# Fitting a minibinder to a charged face of cytochrome c

Lysine and arginine pose a double problem for a binder: their positive tips favor water or acidic partners, while their long hydrocarbon stems can lie against nonpolar groups. This site on cytochrome c from Photobacterium is rich in both, interspersed with aromatic and small residues. A binder must balance pairing charges against covering surface. All structures and binding effects described here are computed, not measured.

Target sequence: MPGCLHVCNPLYHFTYATKYAKPKGECLVRYKWNNNKGEEVMKKILVAGGVMLAASVSATPFEKPEDAIEYRQAAFTMIATNFGDLAEMVKGRKEWDQQTFSQRAQFISQLSYMPEEAFKVDGTDKGQTKAKPEIWSDWDGFSVKLDKFQTDMANLAKVSLDGDERATKRAFGEAAKNCKSCHSDYKYR

Starting minibinder, 67 residues: MRTPEEEKAYQAALKILRDYKAKNGKKGTEEDLEFLFDEAAKYPDQELLILSLIFSVFFDDDFDFDF

Backbone model:
């Protein structure tokens, strides 16, 4: 299998490489060398572009702190909207639809990973935000709560696939505790 | 108007919430979901409706994540 350097779509190449990094005997065929294959591919890319070093300087997609704040607020808006719809089903105000529930829970689970990098950008503690400075001064504590939310949402998404309304409501209740827990410590009113 | 079955679920939910408050004081009802689920399971024909009524007490506000 060629080393995938000639793939025209970098997204497919990146996804392909990360998914097939497992057994050597599995010809997934896809990397033929047993050592430093990722390093060899990276070297060839760097040599081809080595004259223009200045092009690869950014670690995040955000040019300004305001963009990062807007990004995480948009992510939380989508989380809140989807979570609110689940809450209406749990409260019996909307007819229970296990398939819809599962789809929204899966979406929230994925969204829950998006805000973290936007908090790490310098200057995002200021501006149009209700975030408390304790997020950054106690990053370890904040990270633990964020990890708990991500874990509980992943569990809710998993449990909801089985079609058991009782178990789904239980997992929803555990996930919902994260909202108040994080707000009380890290968000102004 | 509640049906007789809905009324039974409503009264069971009220009893469970009173028992929870007596057990846990003024702490939030969200902290001991196991108790609430175990009590609702005592009413197998109304369990899911009872849980819905209990949860309607927990989530009465819109979520605000303006971080």
């Amino acid at each position: 299998m060629p080393g995938c350097l000639h793939v025209c779509n970098p997204l497919y190449h990146f996804t392909y490489a990360t998914k097939y990094a497992k057994p050597k005997g599995e010809c997934l065929v896809r990397y033929k060398w047993n050592n430093n294959k990722g390093e060899e591919v990276m070297k060839k890319i760097l040599v081809a572009g080595g004259v223009m070093l200045a092009a690869s300087v950014s670690a995040t997609p955000f040019e300004k702190p305001e963009d990062a704040i807007e990004y995480r607020q948009a992510a939380f808006t989508m989380i809140a909207t989807n979570f609110g719809d689940l809450a209406e089903m749990v409260k019996g105000r909307k007819e229970w639809d296990q398939q819809t529930f599962s789809q929204r829970a899966q979406f929230i689970s994925q969204l829950s990973y998006m805000p973290e990098e936007a908090f790490k950008v310098d200057g995002t503690d200021k501006g149009q935000t209700k975030a408390k400075p304790e997020i950054w001064s106690d990053w370890d504590g904040f990270s633990v709560k964020l990890d708990k939310f991500q874990t509980d949402m992943a569990n809710l998404a998993k449990v909801s696939l089985d079609g058991d309304e009782r178990a789904t409501k239980r997992a929803f209740g555990e996930a919902a505790k994260n909202c108040k827990s994080c707000h009380s410590d890290y968000k102004y009113r | 108007m509640r049906t007789p079955e809905e009324e039974k679920a409503y009264q069971a939910a009220l009893k469970i919430l009173r028992d929870y408050k007596a057990k846990n004081g003024k702490k939030g009802t969200e902290e001991d979901l196991e108790f609430l689920f175990d009590e609702a399971a005592k009413y197998p024909d109304q369990e899911l409706l009872i849980l819905s009524l209990i949860f309607s007490v927990f989530f009465d506000d819109d979520f605000d994540f303006d971080f």

The binder's second and third helices meet the target around Arg166, Lys169 and Arg170, and its tail extends toward target Phe76 and His183. Each variant is built on the incumbent, the best design so far.

## F59E and F65Y

With F59E and F65Y, the binder is predicted to bind more readily than the starting design. In the tail, Phe59 lies against target Phe172 and Ala176, whereas Glu59 forms a salt bridge with target Lys180. Tyr65 keeps its predecessor's contact with target Ala80 but trades Phe76, Cys179 and His183 for Thr77. The new charge pair plausibly helps, though neither mutation is tested alone. Both carry forward.

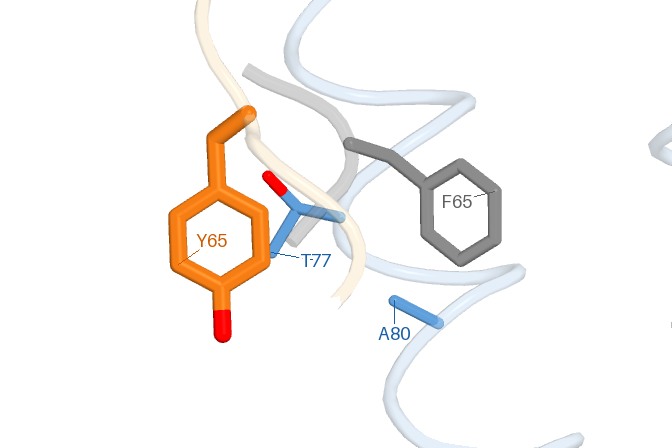
F65Y near target Thr77 and Ala80, with the old binder overlaid on the new pose, the old side chain gray, the new one orange and target residues blue. Throughout, dashed lines are the polar contacts of just the one model drawn; the discussion ignores those that don't recur across predictions.

## L33Y and F37K

Introducing L33Y and F37K sharply decreases predicted affinity. In the incumbent's second helix, Leu33 covers target Arg170, Gly173, Glu174 and Lys177, while Phe37 rests on target Arg166, Lys169 and Arg170. A lysine among those positive groups could be repelled, but the variant cannot be placed reliably, so this remains conjecture. The incumbent stays.

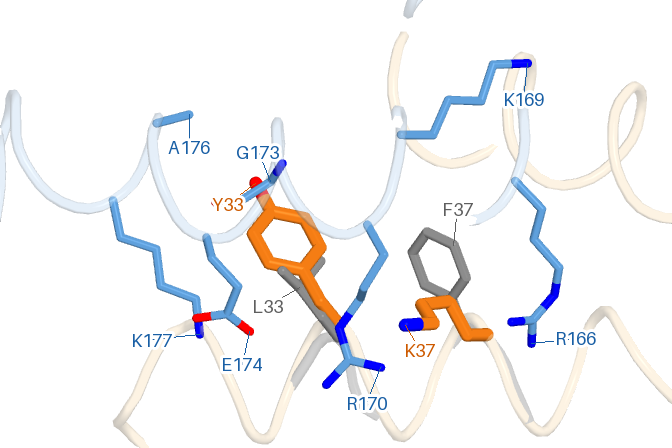
L33Y and F37K overlaid on the earlier pose, near target Arg166, Lys169, Arg170 and Lys177.

## L49K, S56G and D60I

With L49K, S56G and D60I, computed binding goes up. Position 49 in the third helix has no persistent target contact either way, and position 56 only grazes target Lys91 and Arg93. The tail's Asp60 forms salt bridges with those same residues but also sits near the negative target Glu88. Ile60 instead meets target Phe83 and Phe172.

Gaining nonpolar contact while relieving repulsion may outweigh the lost salt bridges, although the mutations' effects cannot be separated. All three enter the incumbent.

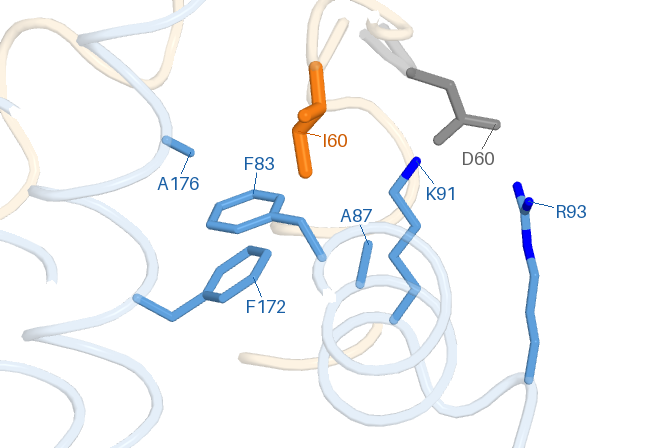
D60I among target Phe83, Lys91, Arg93 and Phe172.

## L33W and A41W

Relative to the incumbent, L33W and A41W greatly weaken the modelled association. In the second helix, Leu33 fits against the target at Gly173, and Ala41 just reaches target Arg166. Tryptophans may be too bulky here, but there is no dependable pose to confirm it. Neither is kept.

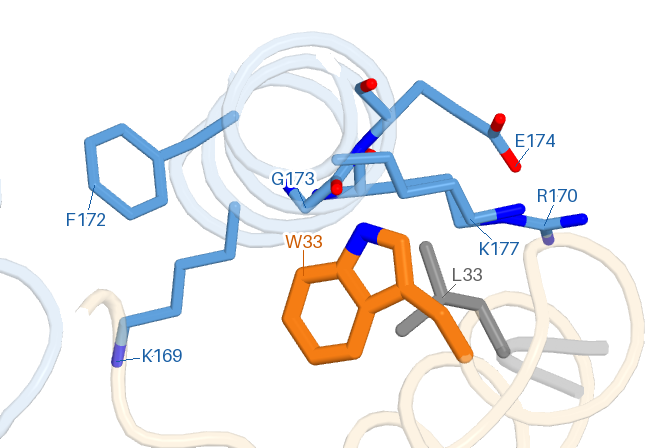
L33W overlaid on the earlier pose, near target Arg170, Gly173, Glu174 and Lys177.

## E30D, F37A and S52I

Carrying E30D, F37A and S52I, the binder is expected to bind far less readily. Its placement is uncertain, so only the old contacts offer clues. The loop residue Glu30 touches target Lys177, Phe37 covers the basic patch, and Ser52 hydrogen-bonds to target Lys169 and the backbone of Val90. Losing the ring or the hydroxyl could be costly, and the variant is dropped.

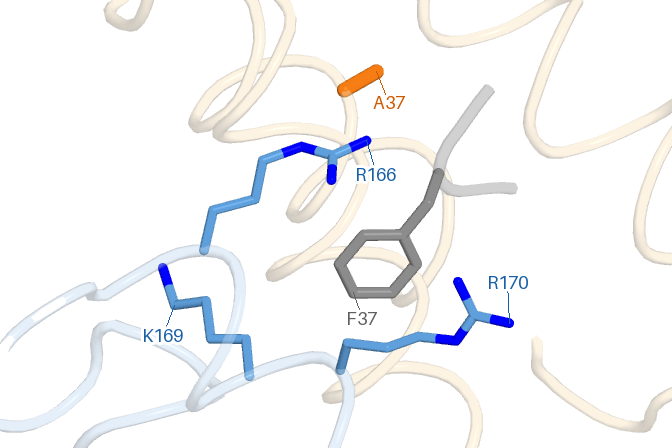
F37A overlaid on the earlier pose, beside target Arg166, Lys169 and Arg170.

## L36F

Introducing L36F increases predicted affinity. Neither side chain at this second-helix position makes lasting contact with the target, but other residues adjust. Binder Glu31, Ser52 and Tyr65 gain packing against target Lys177, Lys91 and Phe76, respectively. Binder Glu30 and Phe37 lose backbone hydrogen bonds, and Phe55 leaves target Lys91.

The benefit may be indirect, perhaps through how the helices settle together, but the contacts give no clear explanation. Phe36 joins the incumbent.

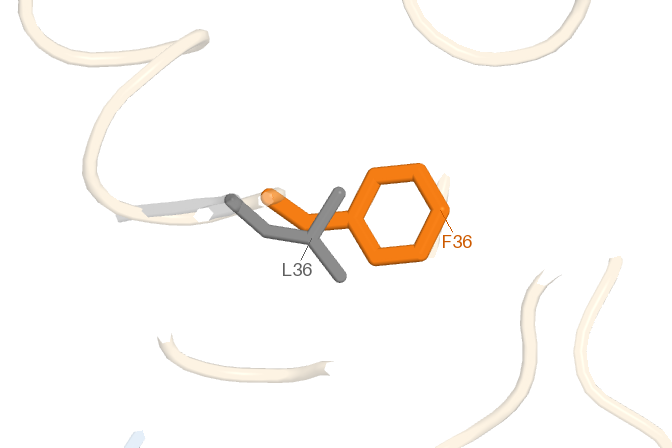
L36F, with no target residue near enough to be drawn.

## E30D, F37A and L48D

With E30D, F37A and L48D, computed binding falls steeply. In the incumbent, Glu30 now pairs with target Lys180, and Leu48 in the third helix lies against target Glu165 and Arg166. The variant shortens the former, puts an acid in place of the latter and removes the Phe37 ring. Repulsion from target Glu165 may contribute, though no trustworthy pose emerges. The incumbent stands.

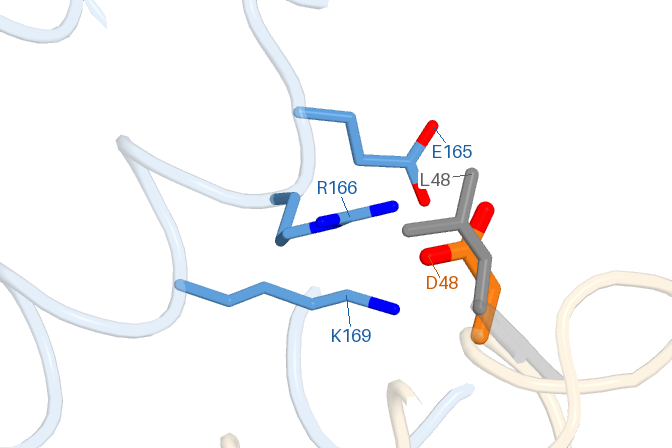
L48D with target Glu165, Arg166 and Lys169.

## F55N

Compared with the incumbent, F55N greatly weakens the predicted association. Phe55 in the third helix spans target Val90, Lys169 and Gly173. Asn55 still touches Val90 and hydrogen-bonds to the backbone of the other two, while binder Leu33 loses part of its packing. A polar group must shed water to bond at an interface, so these hydrogen bonds probably cannot repay the loss of the ring. Phe55 stays.

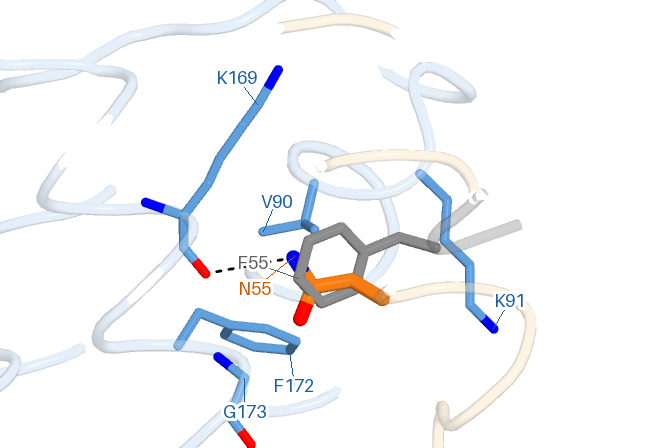
F55N among target Val90, Lys169 and Gly173.

## E59M

Bearing E59M, the binder is predicted to bind less readily. At this stage Glu59 makes a backbone hydrogen bond to target Lys180. Met59 exchanges it for contact with target Lys91, Phe172 and Ala176. Binder Ile60 already covers that surface in the incumbent, so another nonpolar group may offer less than an acid near the target's lysines. Glu59 is retained.

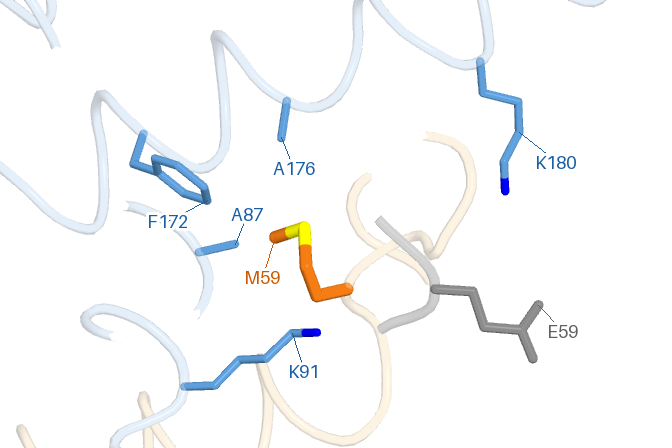
E59M with target Lys91, Phe172, Ala176 and Lys180.

## I60V

Introducing I60V decreases modelled affinity. Ile60 nestles against target Lys91, Phe172 and Ala176, whereas valine, one carbon smaller, only brushes Lys91. Binder Phe63 also loses touch with target Gly84. The position appears to need reach as well as nonpolar character, and Ile60 remains.

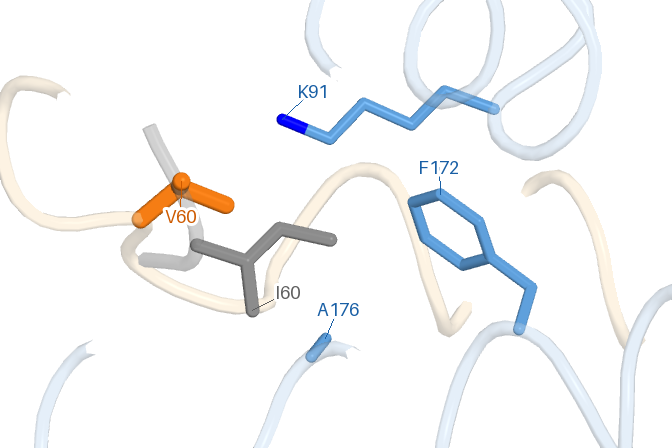
I60V beside target Lys91, Phe172 and Ala176.

## F37I, F58M and F63H

With F37I, F58M and F63H, predicted binding drops sharply. Of the target's basic patch, Ile37 holds only Arg170, and binder Leu33 and Leu48 lose contacts too. Position 58 skims target Lys91 as before. His63 leaves target Ala80, Phe83 and Gly84 for a faint contact with His183. Reduced coverage is a likely cause, but no single mutation can be blamed. None is kept.

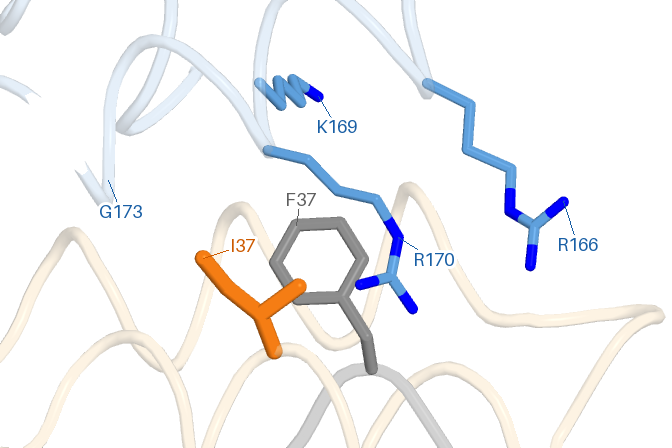
F37I near target Arg166, Lys169 and Arg170.

## F63V

Relative to the incumbent, F63V leaves the computed association about the same. The tail's Phe63 covers target Ala80, Phe83 and Gly84, while Val63 only glances off target His183. Those ring contacts apparently add little, so a visible contact need not be an important one. With no clear gain, the incumbent keeps Phe63.

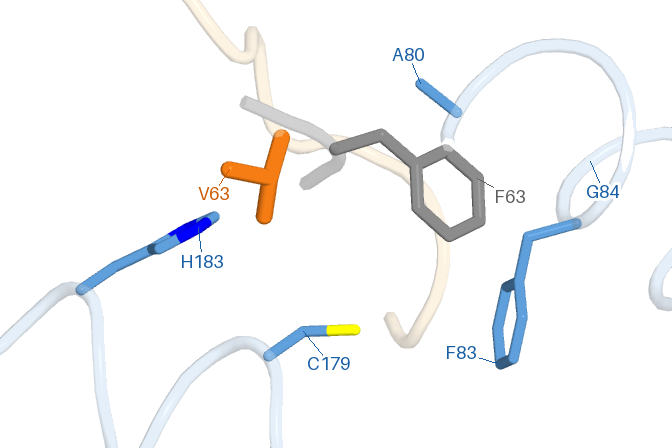
F63V with target Ala80, Phe83, Gly84 and His183.

## F37W

With F37W, the binder is expected to bind much less readily. Trp37 touches target Arg166, Lys169 and Arg170, just as Phe37 does. However, binder Leu33 loses target Arg170, and binder Leu48 and Phe55 lose their interactions with target Lys169. The larger ring seems to keep its own contacts at its neighbors' expense. Phe37 stays.

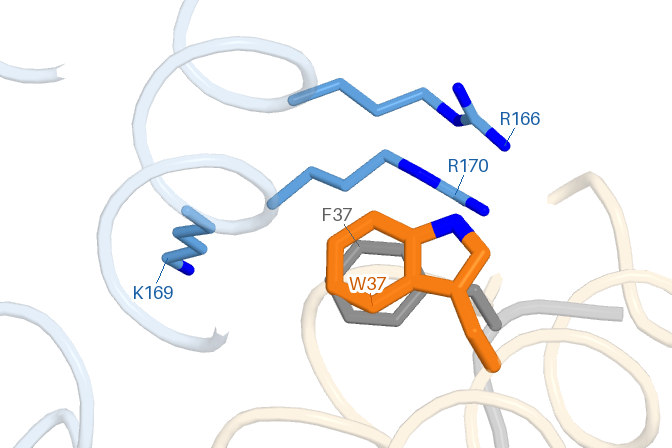
F37W against target Arg166, Lys169 and Arg170.

## F37A, E59Q and D66F

Introducing F37A, E59Q and D66F greatly decreases predicted affinity. Besides removing the Phe37 ring, the variant neutralizes binder Glu59 near target Lys180 and replaces the tail's Asp66, which forms salt bridges with target Lys130 and Lys187. Lost packing and lost charge could both matter, but the new arrangement is unresolved. The incumbent is unchanged.

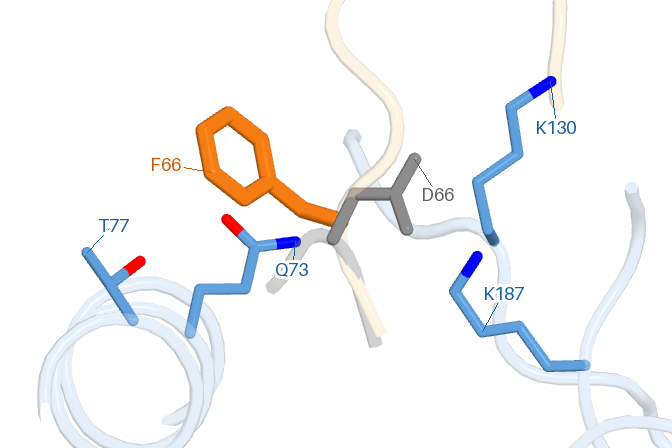
D66F with target Gln73, Lys130 and Lys187.

## E34I, F37L and E47Y

With E34I, F37L and E47Y, modelled binding goes far down. Binder Glu34 has only marginal contact with target Arg170, but Phe37 spans the basic patch and Glu47 forms a salt bridge with target Arg166. Removing acids and a ring may spoil the match to this positive surface, though no reliable pose shows how. The variant is set aside.

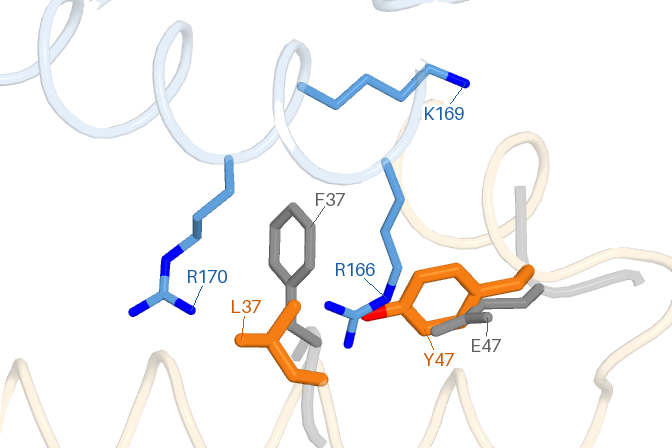
F37L and E47Y overlaid on the earlier pose, near target Arg166, Lys169 and Arg170.

## L48F

Against the incumbent, L48F greatly weakens the predicted association. Phe48 retains leucine's contacts with target Glu165 and Arg166 but loses the backbone hydrogen bond to target Lys169. Binder Leu33, Phe55 and Phe63 also shed contacts, suggesting that the extra bulk unsettles the wider interface. Leu48 is kept.

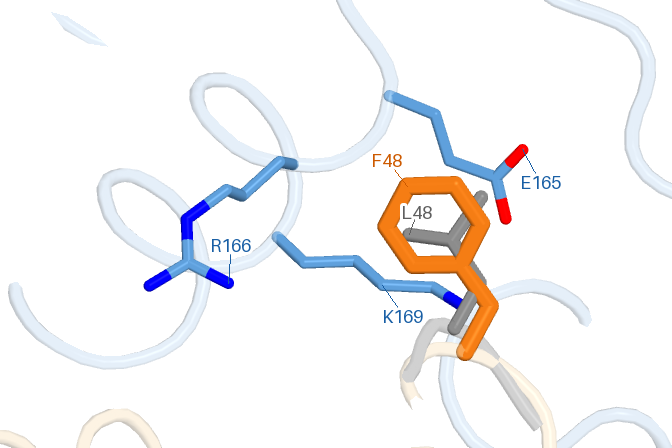
L48F beside target Glu165, Arg166 and Lys169.

## What this target wants

The best design is the incumbent established by L36F, which also carries L49K, S56G, F59E, D60I and F65Y. It is predicted to bind far better than the start, and its interface is modelled with confidence.

Final sequence: MRTPEEEKAYQAALKILRDYKAKNGKKGTEEDLEFFFDEAAKYPDQELKILSLIFGVFEIDDFDYDF

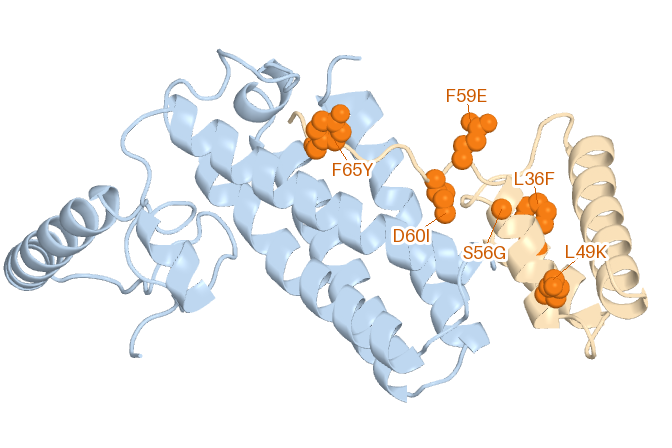
The final complex, with the target pale blue, the binder pale orange and side chains that differ from the start as orange spheres.

The predictions favor closely sized nonpolar side chains against the target's basic helix: binder Leu33, Phe37, Leu48 and Phe55. Single mutations support the last three, while Leu33 is changed only in combination. They also favor isoleucine over valine at binder position 60, reaching target Phe172 and Ala176, and phenylalanine at 36, outside the direct interface.

Around this core, the favored design places acids at 30, 47, 59, 64 and 66 near target lysines and arginine, uses Ser52 for hydrogen bonds, and seats Phe67 among target Phe76, Phe119 and Tyr186. Most of these roles rest on modelled contacts rather than isolated mutations. Binder position 63 tolerates valine.

The predictions disfavor extra bulk at binder positions 37 and 48, a small polar residue at 55, and methionine in place of the acid at 59. Overall, they favor a snug nonpolar fit along the target's lysines and arginines, with acids nearby to meet the charges.